How does a protein grip helices that offer small greasy patches surrounded by charge? This site, on a DUF3562 domain-containing protein from Micrococcaceae, mixes alanines and valines with acidic side chains. A binder has to cover the former without stranding the latter away from water.

Target sequence: MLKRTEAQAIAAAVDRLAERFPDEPRSVVEDVVAEEYSLLDGCRVRDYVAILVERGARRRLVRRQLSADFASVPGGSPGAA

Starting nanobody (VHH): QWQLVESGGGLVQAGGSLRLSCTASGFTSRILQMGWYRQTAGNEREWVALIFRSGTIRYADSVKGRFTISRDNAKNTVYLQMNSLKPEDTAVYYCTALTFAGSSTLYRYWGQGTPVTVSS

Every structure and outcome here is a prediction, untested by experiment. Numbering runs sequentially along each chain rather than following an antibody scheme. Mutations are always in the binder, and each trial starts from, and is compared with, the best design so far.

## Trial 1: Two phenylalanines

Problem: What do F52R, F100M and S104I do? Binder F52 rests on target A34, E35 and S38, F100 covers target I10, V14 and E30, and S104 grazes target A11.

Solution: Predicted binding is far weaker. No reliable bound structure emerges, though losing two aromatic contacts is a plausible cause.

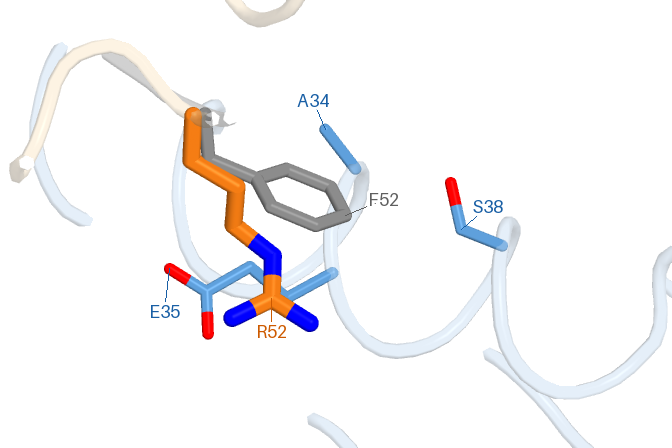
F52R, overlaid on the earlier pose, with the old side chain gray, the new one orange and target A34, E35 and S38 blue. Only one of the repeated predictions is pictured each time, with dashes for its possible hydrogen bonds; only those that persist from model to model count as bonds in the text.

## Trial 2: Resizing side chains

Problem: How do L50F, F52Y and L98V fare? Binder L50 brushes target S38, beside F52's patch, and L98 leans on target Y37.

Solution: Predicted affinity falls sharply. The placement is uncertain, but larger CDR2 residues may crowd the helix.

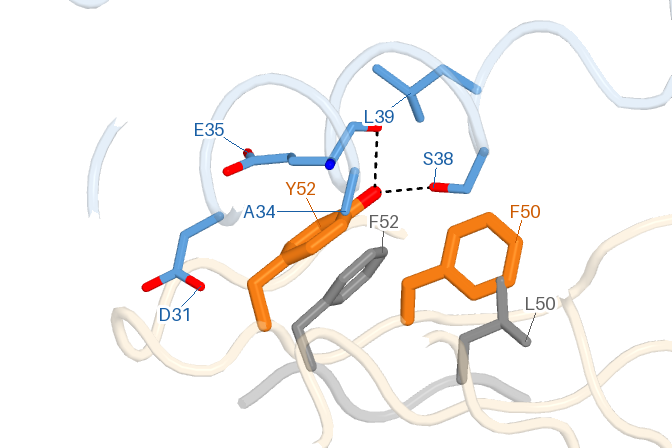
F52Y and L50F near target A34, E35 and S38.

## Trial 3: Positive charges

Problem: Binder F100 touches acidic target E30 as well as hydrocarbon, while Y107 has no steady partner. What about F100R with Y107K?

Solution: The pair is expected to hurt. No dependable contacts emerge; arginine may suit the greasy patch poorly.

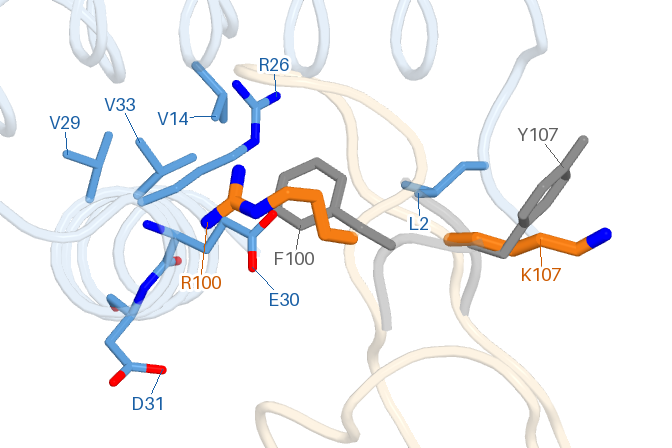
F100R and Y107K overlaid on the earlier pose, with target V14, E30 and V33.

## Trial 4: Conservative swaps

Problem: Binder S54 hydrogen-bonds to target E35, and Y107 is unengaged. Do S54N and Y107F matter?

Solution: Predicted binding is about the same, and neither is kept. N54 preserves the hydrogen bond and F107 stays unengaged, which probably explains the tie.

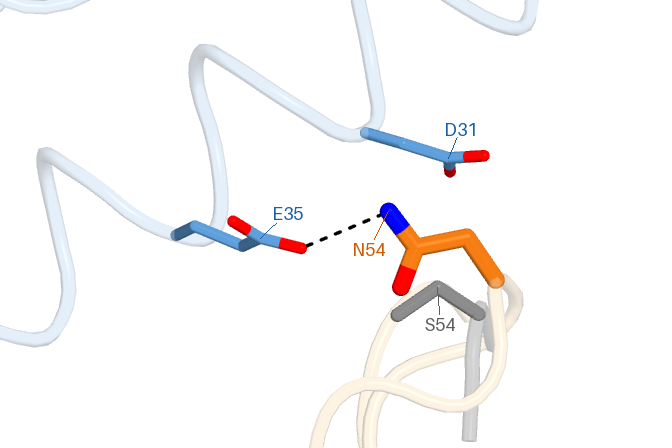
S54N beside target D31 and E35.

## Trial 5: Amide to hydrocarbon

Problem: Binder Q33 hydrogen-bonds to target S38, while S103 makes no lasting contact. What follows from Q33L and S103G?

Solution: Predicted affinity rises, and both carry forward. L33 only skims target A34 and S38, G103 stays free, and binder L106 gains target A7. Glycine might let CDR3 settle differently, but the contacts offer no clear explanation.

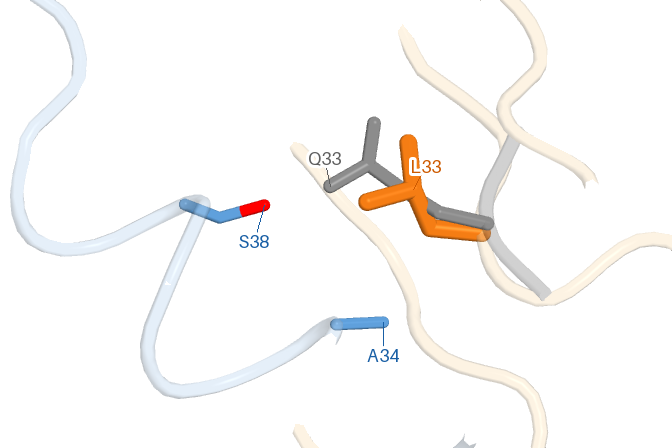
Q33L beside target A34 and S38.

## Trial 6: One ring out, another in

Problem: Binder F52 covers target A34, E35 and S38, and R108 forms a salt bridge with target D41. How do F52M and R108F compare?

Solution: The variant is far inferior by the score and cannot be placed reliably. Phenylalanine cannot form that salt bridge, which may contribute.

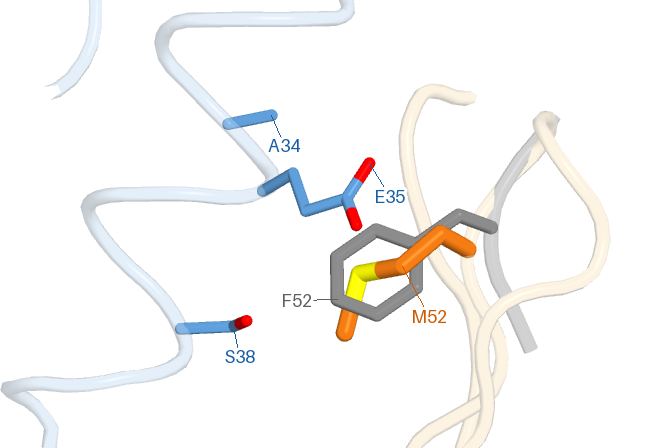
F52M with target A34, E35 and S38.

## Trial 7: Polar replacements

Problem: What happens with T56N, R58S and F100H? Binder T56 touches target E35, R58 bonds to the target S38 backbone and contacts L39, and F100 covers target I10, V14, E30 and V33.

Solution: This design is predicted to bind much worse. Its geometry is unresolved; losing arginine's reach or phenylalanine's greasy face could be responsible.

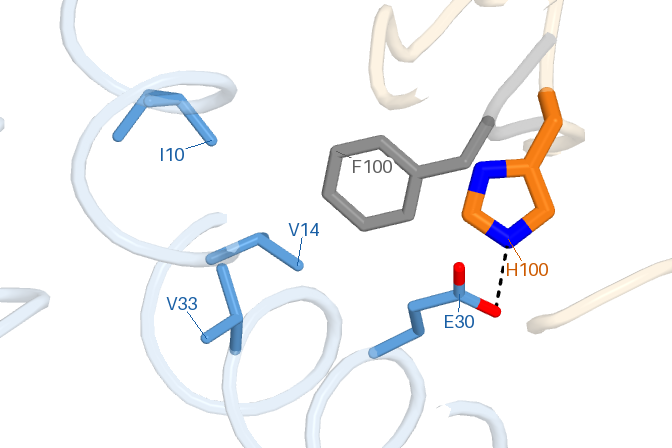
F100H among target I10, V14, E30 and V33.

## Trial 8: A tyrosine and an acid

Problem: Binder R58 holds target S38 and L39, while L98 now grazes target A34 and Y37. Do R58Y and L98E suit them?

Solution: Predicted affinity drops steeply, leaving no trustworthy pose. Removing a positive charge and adding a negative one probably disagrees with this acidic helix.

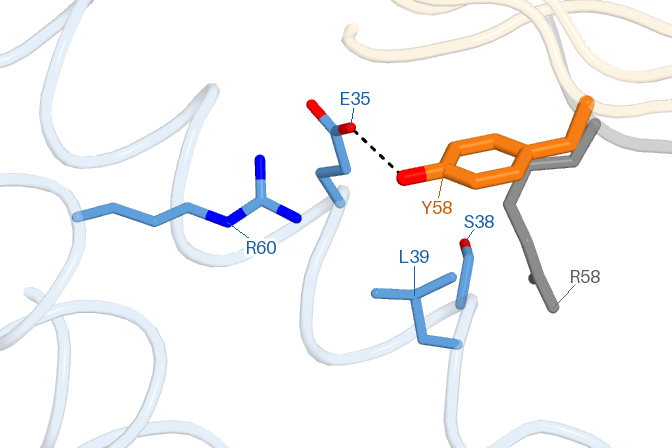
R58Y near target E35, S38, L39 and R60.

## Trial 9: Moving an arginine

Problem: Binder L50 lightly touches target S38 and D41, and R58 meets target S38 and L39. What if L50R and R58L exchange their side chains?

Solution: The exchange is expected to hurt badly. New contacts are uncertain, but leucine's side chain cannot replace R58's hydrogen bond.

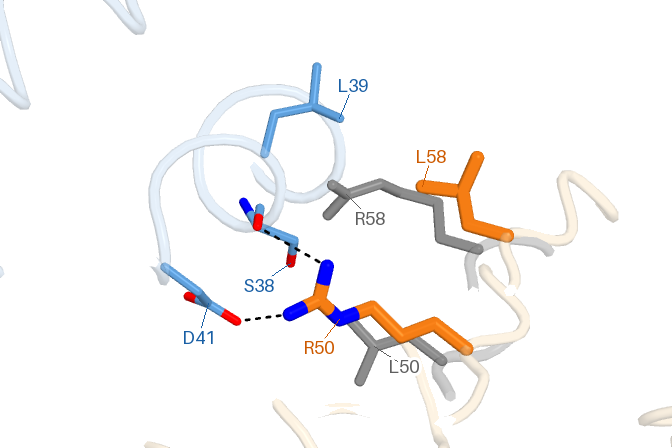
L50R and R58L with target S38, L39 and D41.

## Trial 10: Reshaping CDR2

Problem: Binder F52 lies against target A34, E35 and S38, and T56 against E35. What do F52L and T56N bring?

Solution: Predicted binding is stronger, making this the best design so far. L52 keeps target E35 and S38, and N56 adds a hydrogen bond to E35. Elsewhere, binder R30 gains a salt bridge to target D31, L50 meets target D41, and S104 meets target V14. The smaller leucine may allow closer seating, though either mutation could be responsible.

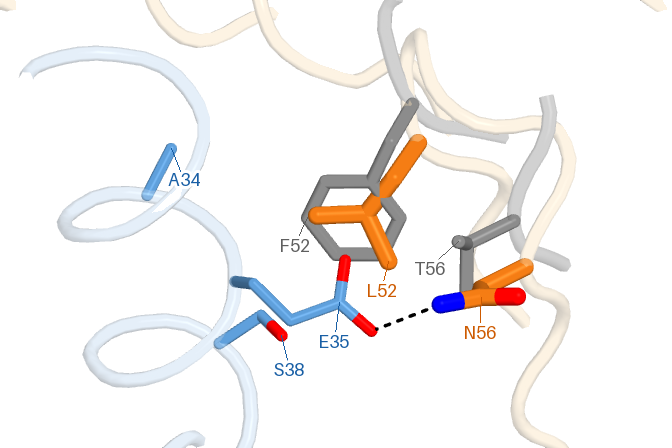
F52L and T56N beside target A34, E35 and S38.

## Trial 11: Rings in CDR2

Problem: Binder L52 contacts target E35 and S38, while R58 holds target L39 and the S38 backbone. How do L52Y and R58H fare?

Solution: Predicted affinity falls a long way. Y52 keeps the same partners, but H58 retains only L39, and binder L50 leaves target D41. The missing backbone bond is one likely cost.

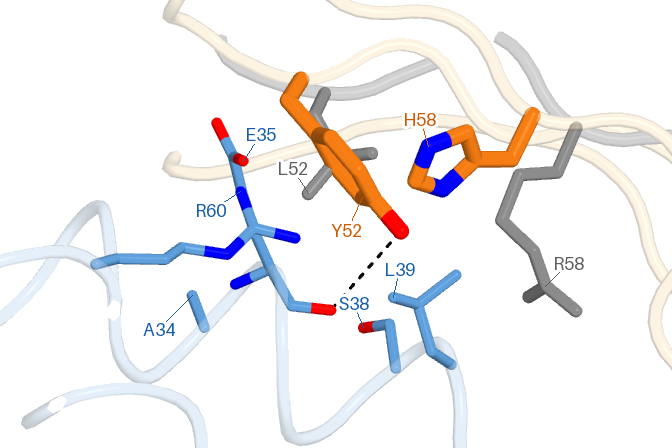
L52Y and R58H with target E35, S38 and L39.

## Trial 12: Shifting loop charge

Problem: Binder R30 engages target S27, E30 and D31; S104 touches target V14 and hydrogen-bonds to target R26 and E30. What do R30G and S104D change?

Solution: Modelled binding weakens. G30 has no steady partner, and D104 merely brushes target Q8 and A11, perhaps repelled by target E30.

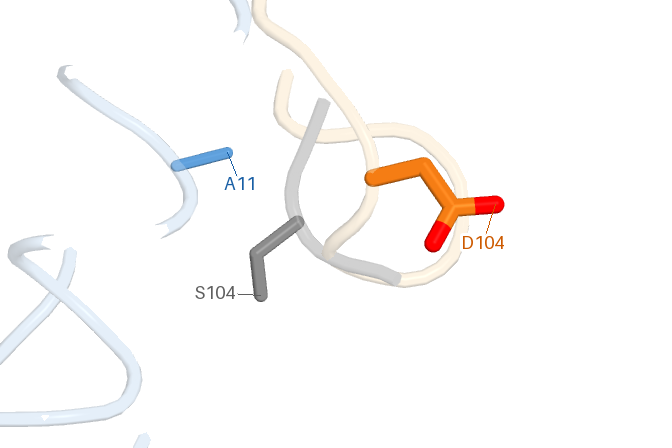
S104D near target A11, with the old binder overlaid on the new pose.

## Trial 13: Two serines and an isomer

Problem: Binder L32 rests on target A34, N56 bonds to target E35, and L98 touches target Y37. What comes of L32S, N56S and L98I?

Solution: The trio is superior by the score and carries forward. S32 hydrogen-bonds to target D31, while I98 and binder L33 cover target A34, and binder W47 reaches target L39. Hydrogen bonds from binder positions 54 and 56 to target E35 disappear, as does R53's salt bridge to target D31. Better matching of polar and greasy neighbours may outweigh those losses.

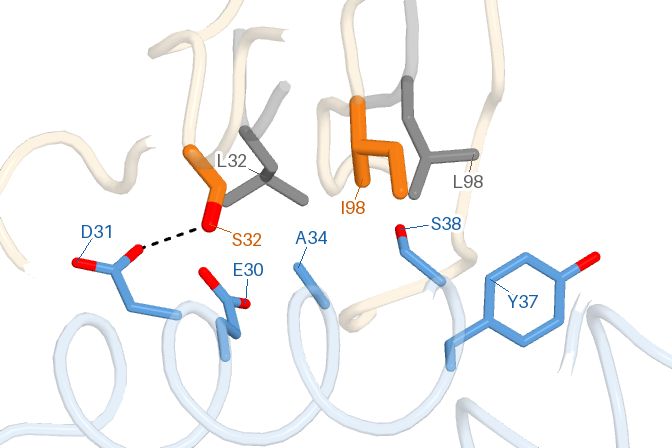
L32S and L98I with target D31, A34 and Y37.

## Trial 14: Between opposite charges

Problem: Binder R58 now touches target L39 and pairs with target E35, but sits near positive target R60. Binder I98 covers target A34. Are R58Y and I98V a good trade?

Solution: They are expected to hurt. Y58 hydrogen-bonds to both E35 and R60, while V98 only skims target A34 and S38. The lost salt bridge and looser packing may outweigh any relief from repulsion.

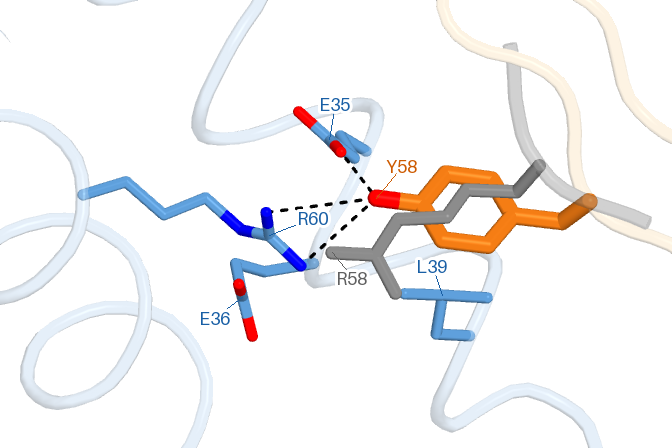
R58Y among target E35, L39 and R60.

## Trial 15: Reworking CDR3

Problem: What about I98Y, F100R and S104E? Binder I98 meets target A34, F100 covers target E30, V33 and A34, and S104 engages target V14, R26 and E30.

Solution: Computed binding is much weaker. With no credible pose, bulk and charge in a snug region are only suspects.

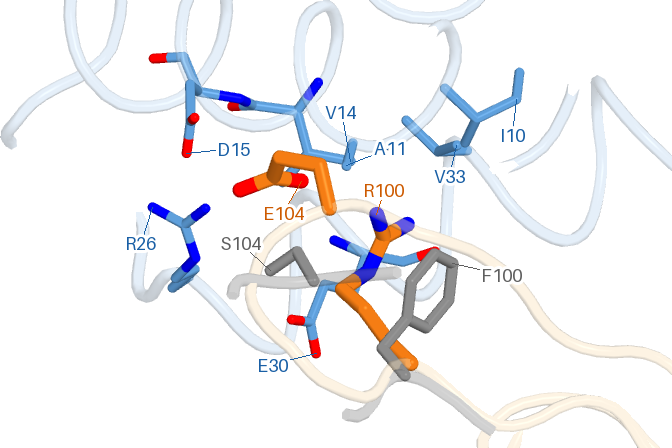
F100R and S104E overlaid on the earlier pose, near target V14, R26, E30 and V33.

## Trial 16: Leucines to phenylalanines

Problem: Binder L50 sits on target S38, and L106 on target I10 and Y37. How do L50F and L106F fit?

Solution: Predicted affinity falls heavily. F50 adds target E35 and L39, and F106 adds target A7. However, binder R30 loses its hydrogen bond to target S27, and S104 loses target V14 and its bond to E30. The rings may displace their neighbours.

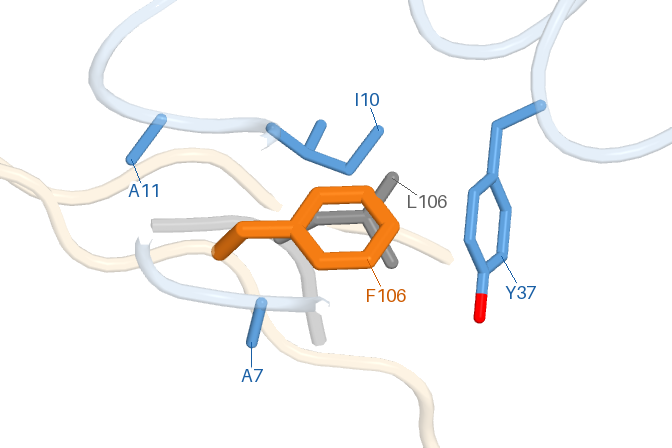
L106F with target A7, I10, A11 and Y37.

## Trial 17: Relocating a ring

Problem: Binder L52 touches target D31 and E35, F100 spans target E30, V33 and A34, and T105 grazes target A7 and A11. What do L52F, F100I and T105I do?

Solution: The design is predicted to bind worse. F52 keeps only E35 and I100 only E30, while I105 still grazes the same alanines. Reduced coverage of the helix is a likely reason.

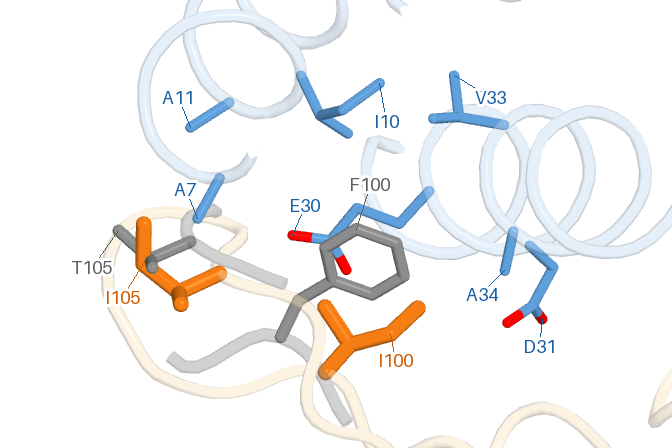
F100I and T105I with target A7, A11, E30, V33 and A34.

## Trial 18: Branched hydrocarbons

Problem: Binder R30 engages target S27, E30 and D31, L52 meets target D31 and E35, and I98 meets target A34. How do R30L, L52I and I98V compare?

Solution: Predicted affinity is essentially unchanged, and none is kept. L30 disengages, I52 retains D31, and V98 retains A34. Binder R53 regains its salt bridge to target D31, possibly compensating.

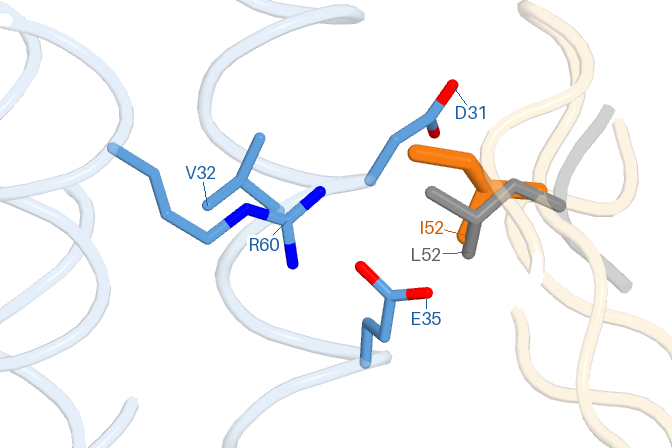
L52I near target D31, V32, E35 and R60.

## What this target wants

The best design overall comes from trial 13 and carries L32S, Q33L, F52L, T56S, L98I and S103G. It is predicted to bind far better than the start, with moderate confidence in its interface.

Final sequence: QWQLVESGGGLVQAGGSLRLSCTASGFTSRISLMGWYRQTAGNEREWVALILRSGSIRYADSVKGRFTISRDNAKNTVYLQMNSLKPEDTAVYYCTAITFAGGSTLYRYWGQGTPVTVSS

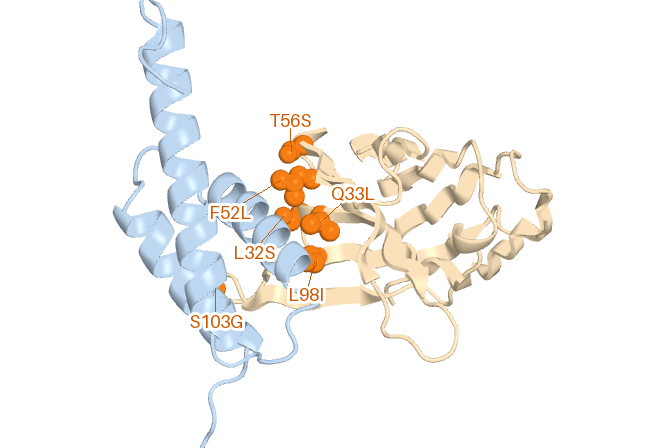
The final complex, with the target pale blue, the binder pale orange and side chains that differ from the start as orange spheres.

Mutations always come in groups here, so lessons about single positions are inferences. The predictions favor medium-sized aliphatic side chains at binder positions 33, 50, 52 and 98 along the target helix from D31 to S38. They also favor binder F100 over target V33 and A34, and L106 against target I10 and Y37.

Around this core, they favor small hydrogen-bonding residues, with binder S32 at target D31 and S104 at target R26 and E30. Binder R58 and R108 supply positive partners for target E35 and D41, whereas R30 appears more replaceable.

The predictions argue against added bulk at binder positions 50 and 52, charges in the greasy core, acids at 104, and replacing R58 or F100. They favor a compact hydrophobic centre, edged with polar groups that meet the target's acids.